A minibinder against a Pseudonocardia urease accessory protein

The starting design was a helical minibinder of 74 residues, set against a urease accessory protein from Pseudonocardia, possibly a single domain of it. All structures and changes in binding described here are computational predictions rather than experimental observations.

Target: MADVIDVLFGCVRVEVGSGHVEVSGHALPPVVLVRAPDAAVRVGVPIGTRDASALALTVDGEPVELRPARGGLTRRSYRVAVRRGADDLLFTPSSPTTARLVRGRRYRGDNELGTFERADGSLLPARWSEDVSALGVRVAGLGPLPWEATVGYALAAAFGTGAQFFLGLLLEGSEHVSGPG

Starting binder: MEEFIEKLVDYLGITDPEFREEVKRYIREILKEYTPEQIVRWIFGSPGGEEEFLQALGRFDPRVIREVRRAHAQ

Here is the predicted structure of the unmutated complex.
């Protein structure tokens, strides 16, 4: 169990065990992600699998659709999609050490909520998007809703954010990488 | 819009007049799907975003990636 001090939400408790992740905090809906006890464990995936049929995600106790890509040689294969009713989130690699949380089904540049980094087995506080001003253009930061924040921490804890994508990013850059979307 | 495109090409460090015009054409293709605000967030507001944007430009012409990296290494 570890506490992360989030700049927007204060103390966020991230509990990680064999086959489960729980995230909670003051005024945050609890998020639970569990692996089925009979699922084959895959080395290199913190929660133990990327098989959607072996995983169950709940937000505030209610089931939420989770669709991890299978993990392979492409950057796209490390995406994790979440759908809660009509709302979508996408968790996707953003650098060799980070992943971005996106509001919606694909990254369009202005719909990034923030980035996450898991370093040396520790989950760092999220870097939520801030105002950006460049090239004569100003863009306001997109603030996460509480459930989006706890899901983001849960996904970062369950699937990681770092070195497992390094080889995939190198290979992906030569063929089918597209920009956001 | 043309002012944004000029600033973006300046930022990329591309100085050759003929190549600048080609890169502006590629940027206009991207602008069919993305607004200037979205591009600015992409490049400046996210770790790894500039590299992703360069890869998108490189799909039109790989020379863009080399020239931008050369310009920014200085």
């Amino acid at each position: 169990m570890a506490d992360v001090i989030d700049v927007l939400f204060g103390c966020v408790r991230v509990e990680v065990g064999s086959g489960h992740v729980e995230v909670s905090g003051h005024a945050l809906p609890p998020v639970v992600l569990v692996r089925a006890p009979d699922a084959a464990v895959r080395v290199g995936v913190p929660i133990g699998t990327r098989d959607a049929s072996a995983l169950a995600l709940t937000v505030d106790g209610e089931p939420v659709e989770l669709r991890p890509a299978r993990g392979g040689l492409t950057r796209r294969s490390y995406r994790v999609a979440v759908r809660r009713g009509a709302d979508d989130l996408l968790f996707t690699p953003s650098s060799p050490t980070t992943a971005r949380l996106v509001r919606g089904r694909r990254y369009r540049g202005d719909n990034e909520l923030g980035t996450f980094e898991r370093a040396d087995g520790s989950l760092l506080p999220a870097r939520w998007s801030e105002d950006v001003s460049a090239l004569g253009v100003r863009v306001a930061g997109l603030g996460p809703l509480p459930w989006e924040a706890t899901v983001g921490y849960a996904l970062a804890a369950a699937f990681g954010t770092g070195a497992q994508f390094f080889l995939g990013l190198l290979l992906e850059g030569s063929e089918h990488v597209s920009g956001p979307g | 819009m043309e002012e944004f495109i000029e600033k973006l090409v300046d930022y990329l460090g591309i100085t050759d007049p003929e190549f600048r015009e080609e890169v502006k054409r590629y940027i206009r293709e991207i602008l069919k799907e993305y607004t200037p605000e979205q591009i600015v967030r992409w490049i400046f507001g996210s770790p790894g975003g500039e590299e992703e944007f360069l890869q998108a430009l490189g799909r039109f012409d790989p020379r863009v990636i080399r020239e931008v990296r050369r310009a920014h290494a200085q």

The binder's F4, K7 and L8 in helix 1, with V40 and F44 in helix 3, gathered around the target's L135 and its nonpolar neighbours A134, V137 and V139. Binder Y34 and W42 lay against target P180. In a polar region, binder S46 hydrogen-bonded to the target's R100 and E112, while E52 of helix 4 formed salt bridges with target R75 and R100.

The first variant, P47L, ranked about level with the start. The loop proline had rested on target T115; leucine kept that contact, reached T98 and made a backbone hydrogen bond to S94, while binder E52 stopped leaning on target R75. These changes brought no net benefit, and proline stayed.

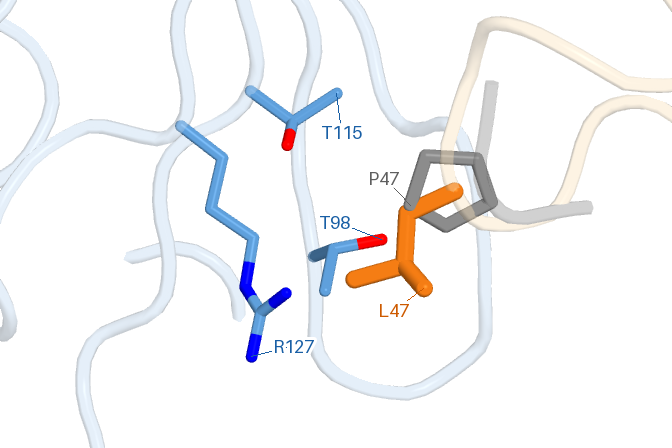
P47L near target T98, T115 and R127, with the old side chain gray, the new one orange and target residues blue. These views use one predicted model apiece and draw its polar contacts as dashes; some don't hold up in repeat predictions, and the text doesn't count them.

A56K, in helix 4, was predicted to bind much more tightly and became the parent. Neither alanine nor lysine made a persistent contact with the target, so the contacts do not explain the gain. An effect on the helix or on overall charge is possible.

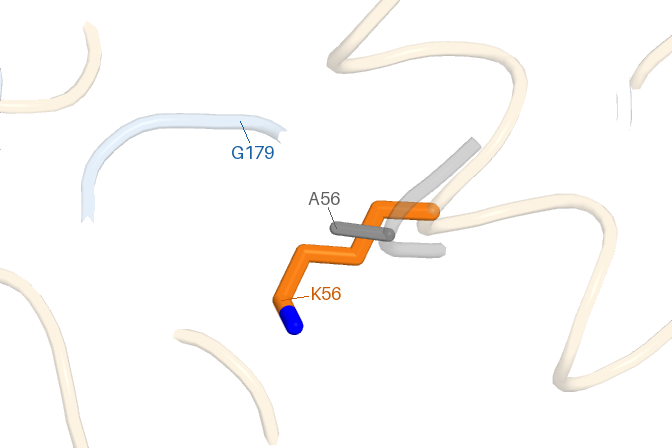
A56K, shown with target G179.

With V40F the modelled interface deteriorated sharply, and the binder could no longer be placed reliably. Valine had fitted against the target's A134, V137 and V139. Phenylalanine is also hydrophobic, but its ring probably needed more room than this site offered.

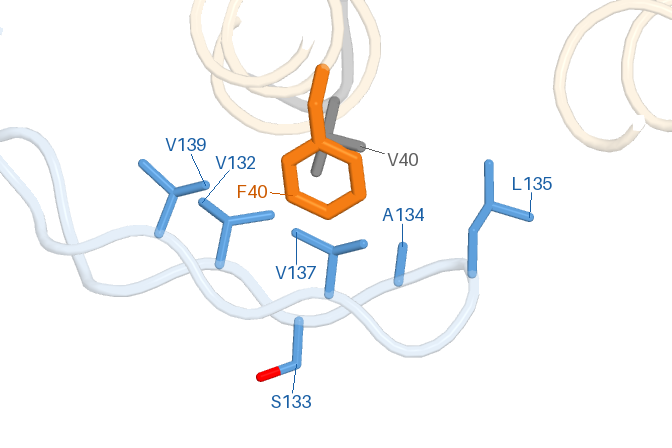
V40F beside target V132, A134, L135, V137 and V139.

The combination of Y34H, Q38M and E52D was inferior by the score. Histidine gave up the tyrosine's contact with target P180 and only grazed R108 and D110, while methionine lay against D110 as glutamine had. The shorter aspartate kept the salt bridge to target R100 and hydrogen-bonded to Y107, but lost R75 and V177. Binder S46 also lost its bond to R100. No single replacement can be blamed, and none was kept.

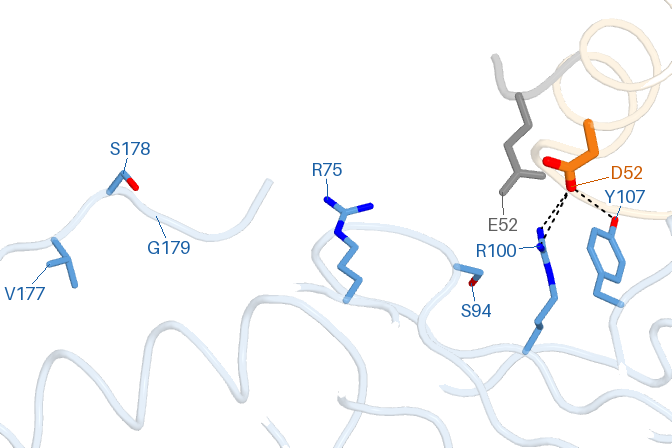
E52D among target R75, R100, Y107 and V177.

L8M, Y34F and R41S together ranked better and formed the new parent. Methionine preserved the contact with target L135, and phenylalanine that with P180. Serine surrendered the arginine's hydrogen bonds to the backbone of target E130 and A140, and sat against D110 instead. Binder Y11 joined the group around L135, while V40 lost touch with target V139. The arginine's bonds were evidently dispensable in this combination, though the source of the gain was unresolved.

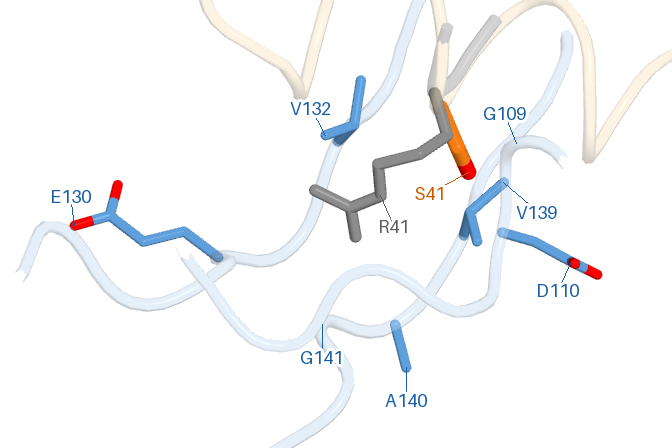
R41S with target G109, D110, E130, V139 and A140.

M8Q was predicted to bind far more weakly, with no dependable placement on the target. Glutamine is about as long as methionine, but brings a polar amide to a position facing target L135. Since leucine and methionine both served here, nonpolar character was probably what mattered.

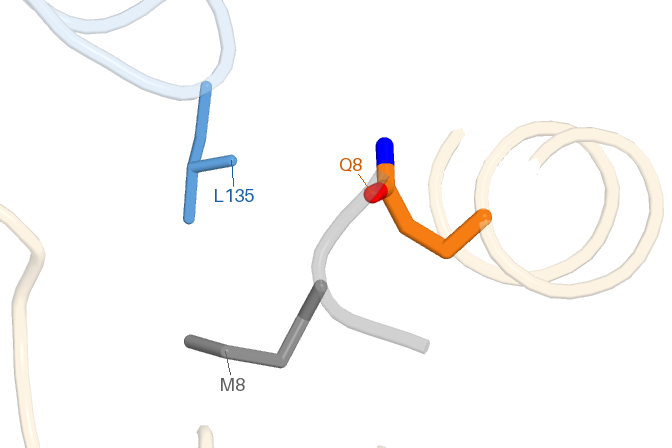
M8Q, overlaid on the parent's pose, next to target L135.

E52F ranked much worse. In the current parent, the glutamate paired with target R100 and lay along S178 and G179. Phenylalanine found no lasting partner, and binder F34 lost target P180 as well. Removing the charge pair was the likely cost.

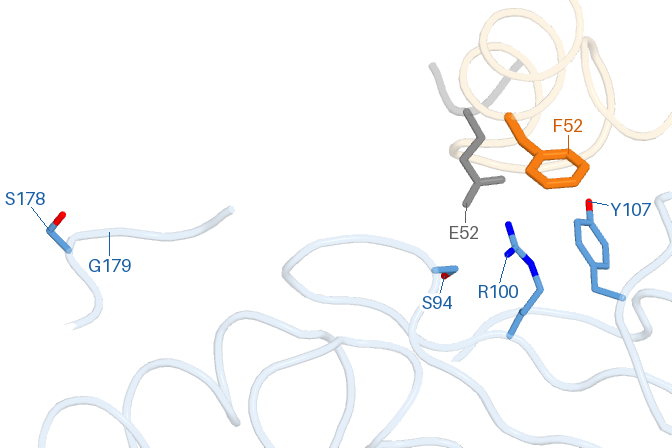
E52F near target R100, Y107, S178 and G179.

The variant carrying Y11M, G48E and R59L was far inferior by the score and yielded no trustworthy binding geometry. Y11 had touched target L135, whereas G48 and R59 only brushed target R100 and E175, respectively. Losing an aromatic contact or a flexible loop glycine could have mattered, but the effects cannot be separated.

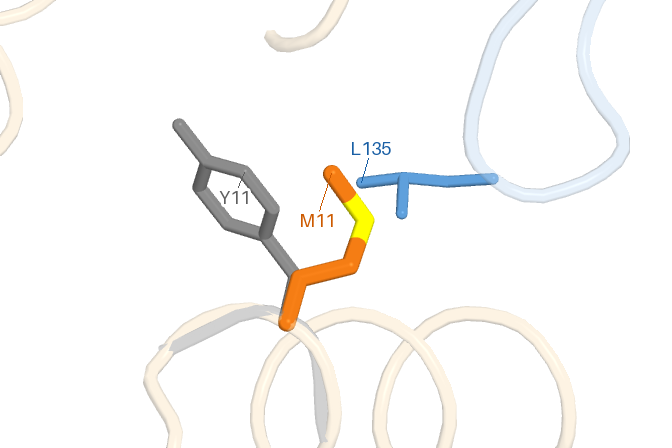
Y11M, superimposed on the parent's pose, beside target L135.

The reversion F34Y left the ranking essentially unchanged, and phenylalanine was retained. Tyrosine traded the contact with target P180 for a glancing one with R108, and binder E52 drew away from target S178. This suggests that the earlier triple replacement owed its gain mainly to L8M, R41S or both.

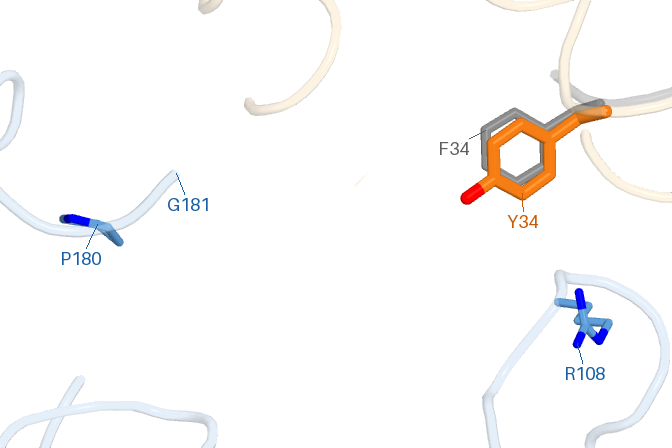
F34Y with target R108, P180 and G181.

F60Y also ranked about the same, leaving the parent in place. Neither ring at this helix 4 position engaged the target consistently, so the added hydroxyl presumably had little to gain or disturb.

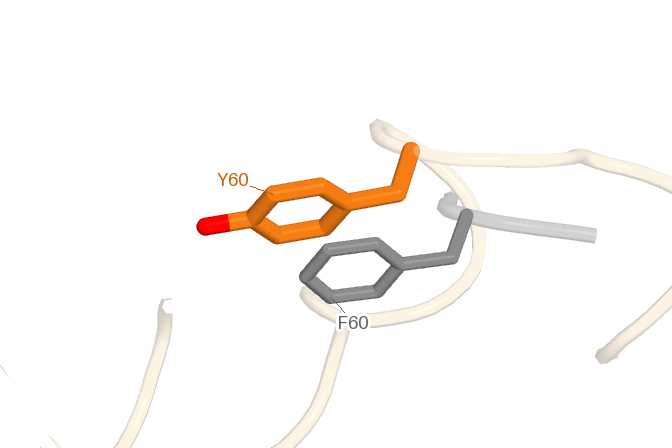
F60Y, with no target residue near enough to be drawn.

K7R, S46R and E52K together were predicted to bind much more weakly, and the binder's position became uncertain. K7 had leaned on target L135, S46 had bonded to R100 and E112, and E52 had paired with R100. Putting positive charges at both 46 and 52 plausibly turned attraction to that arginine into repulsion, although none of these replacements was tested alone.

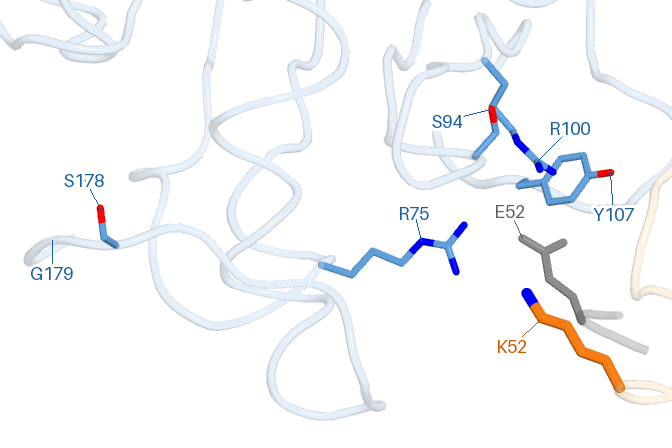
E52K among target R75, R100, Y107 and S178.

Under E52Y the modelled interface deteriorated greatly. Like phenylalanine, tyrosine lost the salt bridge to target R100 and established nothing durable in its place; binder F34 and W42 both came away from target P180. A ring with a hydroxyl was apparently no substitute for a carboxylate.

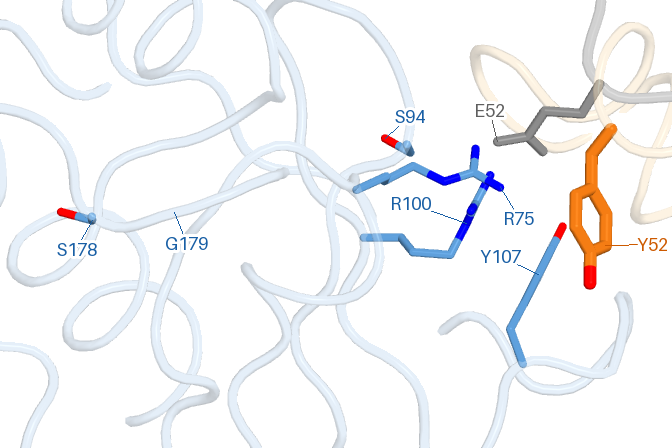
E52Y near target R75, R100, Y107 and G179.

The set E37D, F44Y and S46R ranked far worse, with no well-defined complex. E37 had lain across target V137 and V139, and F44 against A134 and L135. Aspartate shortens the first side chain and tyrosine adds polarity to the second, while arginine again displaced the serine that bonded to target R100 and E112. Any of these could have contributed.

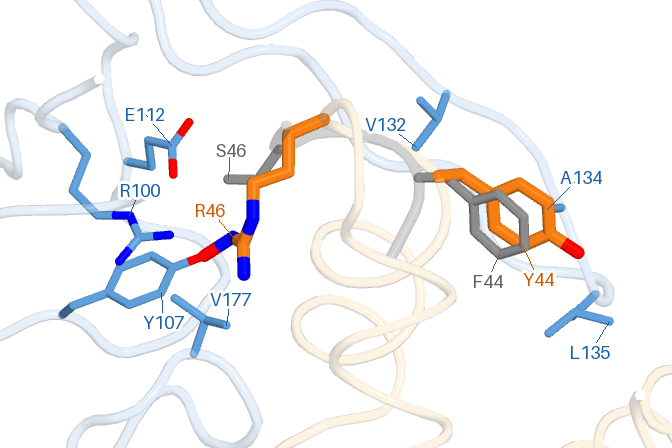
S46R and F44Y with target R100, E112, A134 and L135.

F34Y, E37A and W42R were together greatly inferior by the score, and the model could not settle on an orientation. F34Y had been neutral alone, which points toward the other two. Alanine removed most of the side chain that covered target V137 and V139, and arginine replaced a broad ring that had met Y107, G179 and P180.

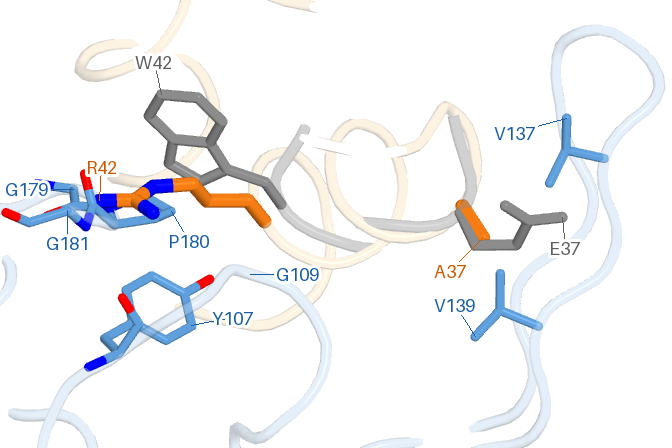
W42R and E37A, laid over the parent's pose, with target Y107, V137, V139, G179 and P180.

S46F alone was predicted to bind far more weakly and left the docking unresolved. Phenylalanine cannot reproduce the serine hydroxyl's hydrogen bonds to target R100 and E112. Both variants with arginine here had also fared badly, consistent with a need for a small polar residue.

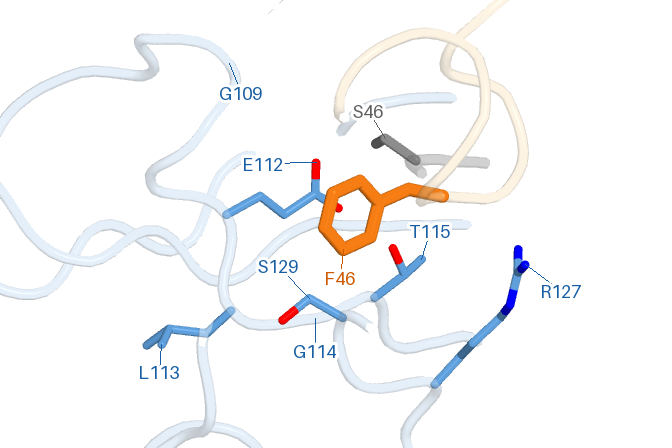
S46F near target G109, E112, T115 and R127.

With V40L, F44W and P47M, the design ranked much worse and had no reliable bound arrangement. V40 had contacted target V132, L135 and V137, F44 had met A134 and L135, and P47 had touched T115 and R127. Position 47 had earlier accepted leucine, so crowding at 40 and 44 is the more plausible explanation, in keeping with V40F.

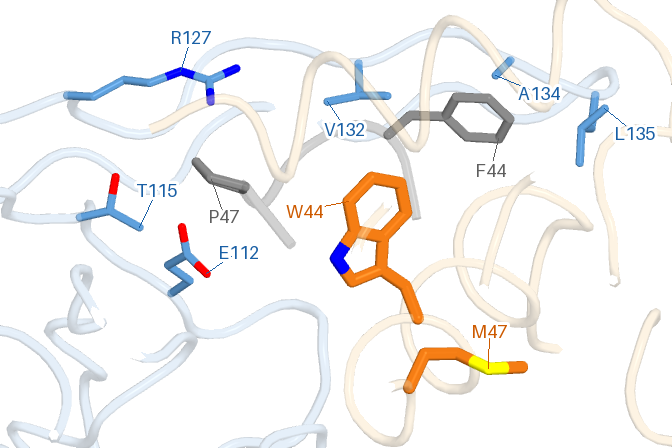
P47M and F44W, placed on the parent's pose, with target T115, R127, A134 and L135.

The best design overall carried L8M, Y34F, R41S and A56K. It ranked far better than the start, and its interface was predicted with confidence.

Final binder: MEEFIEKMVDYLGITDPEFREEVKRYIREILKEFTPEQIVSWIFGSPGGEEEFLQKLGRFDPRVIREVRRAHAQ

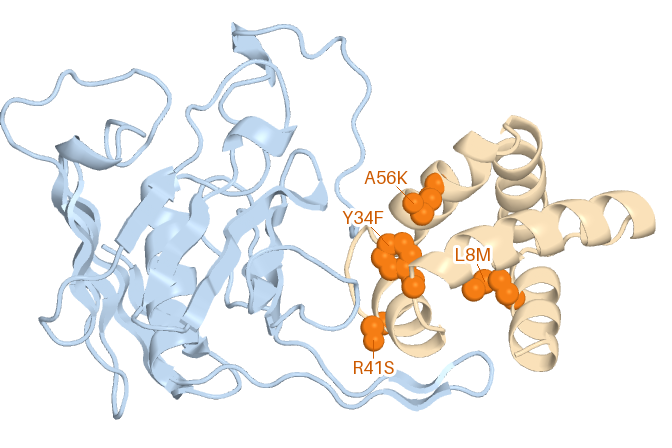
The final complex, with the target pale blue, the binder pale orange and side chains that differ from the start as orange spheres.

For this target, the predictions favor a close nonpolar fit around its L135, A134 and V137, supplied by binder F4, K7, M8, Y11, V40 and F44. Position 8 should stay hydrophobic and position 40 compact. At the target's R100 and E112, they favor a small hydrogen-bonding residue at binder 46 and a glutamate at 52; aromatic replacements at either are to be avoided, and probably positive ones too. Binder E37 against target V137 and V139, F44, and W42 against target P180 are worth preserving, though they were changed only in combinations. Lysine at 56 is favored despite lacking a steady contact, serine can serve at 41, and positions 34, 47 and 60 tolerated the single replacements tried.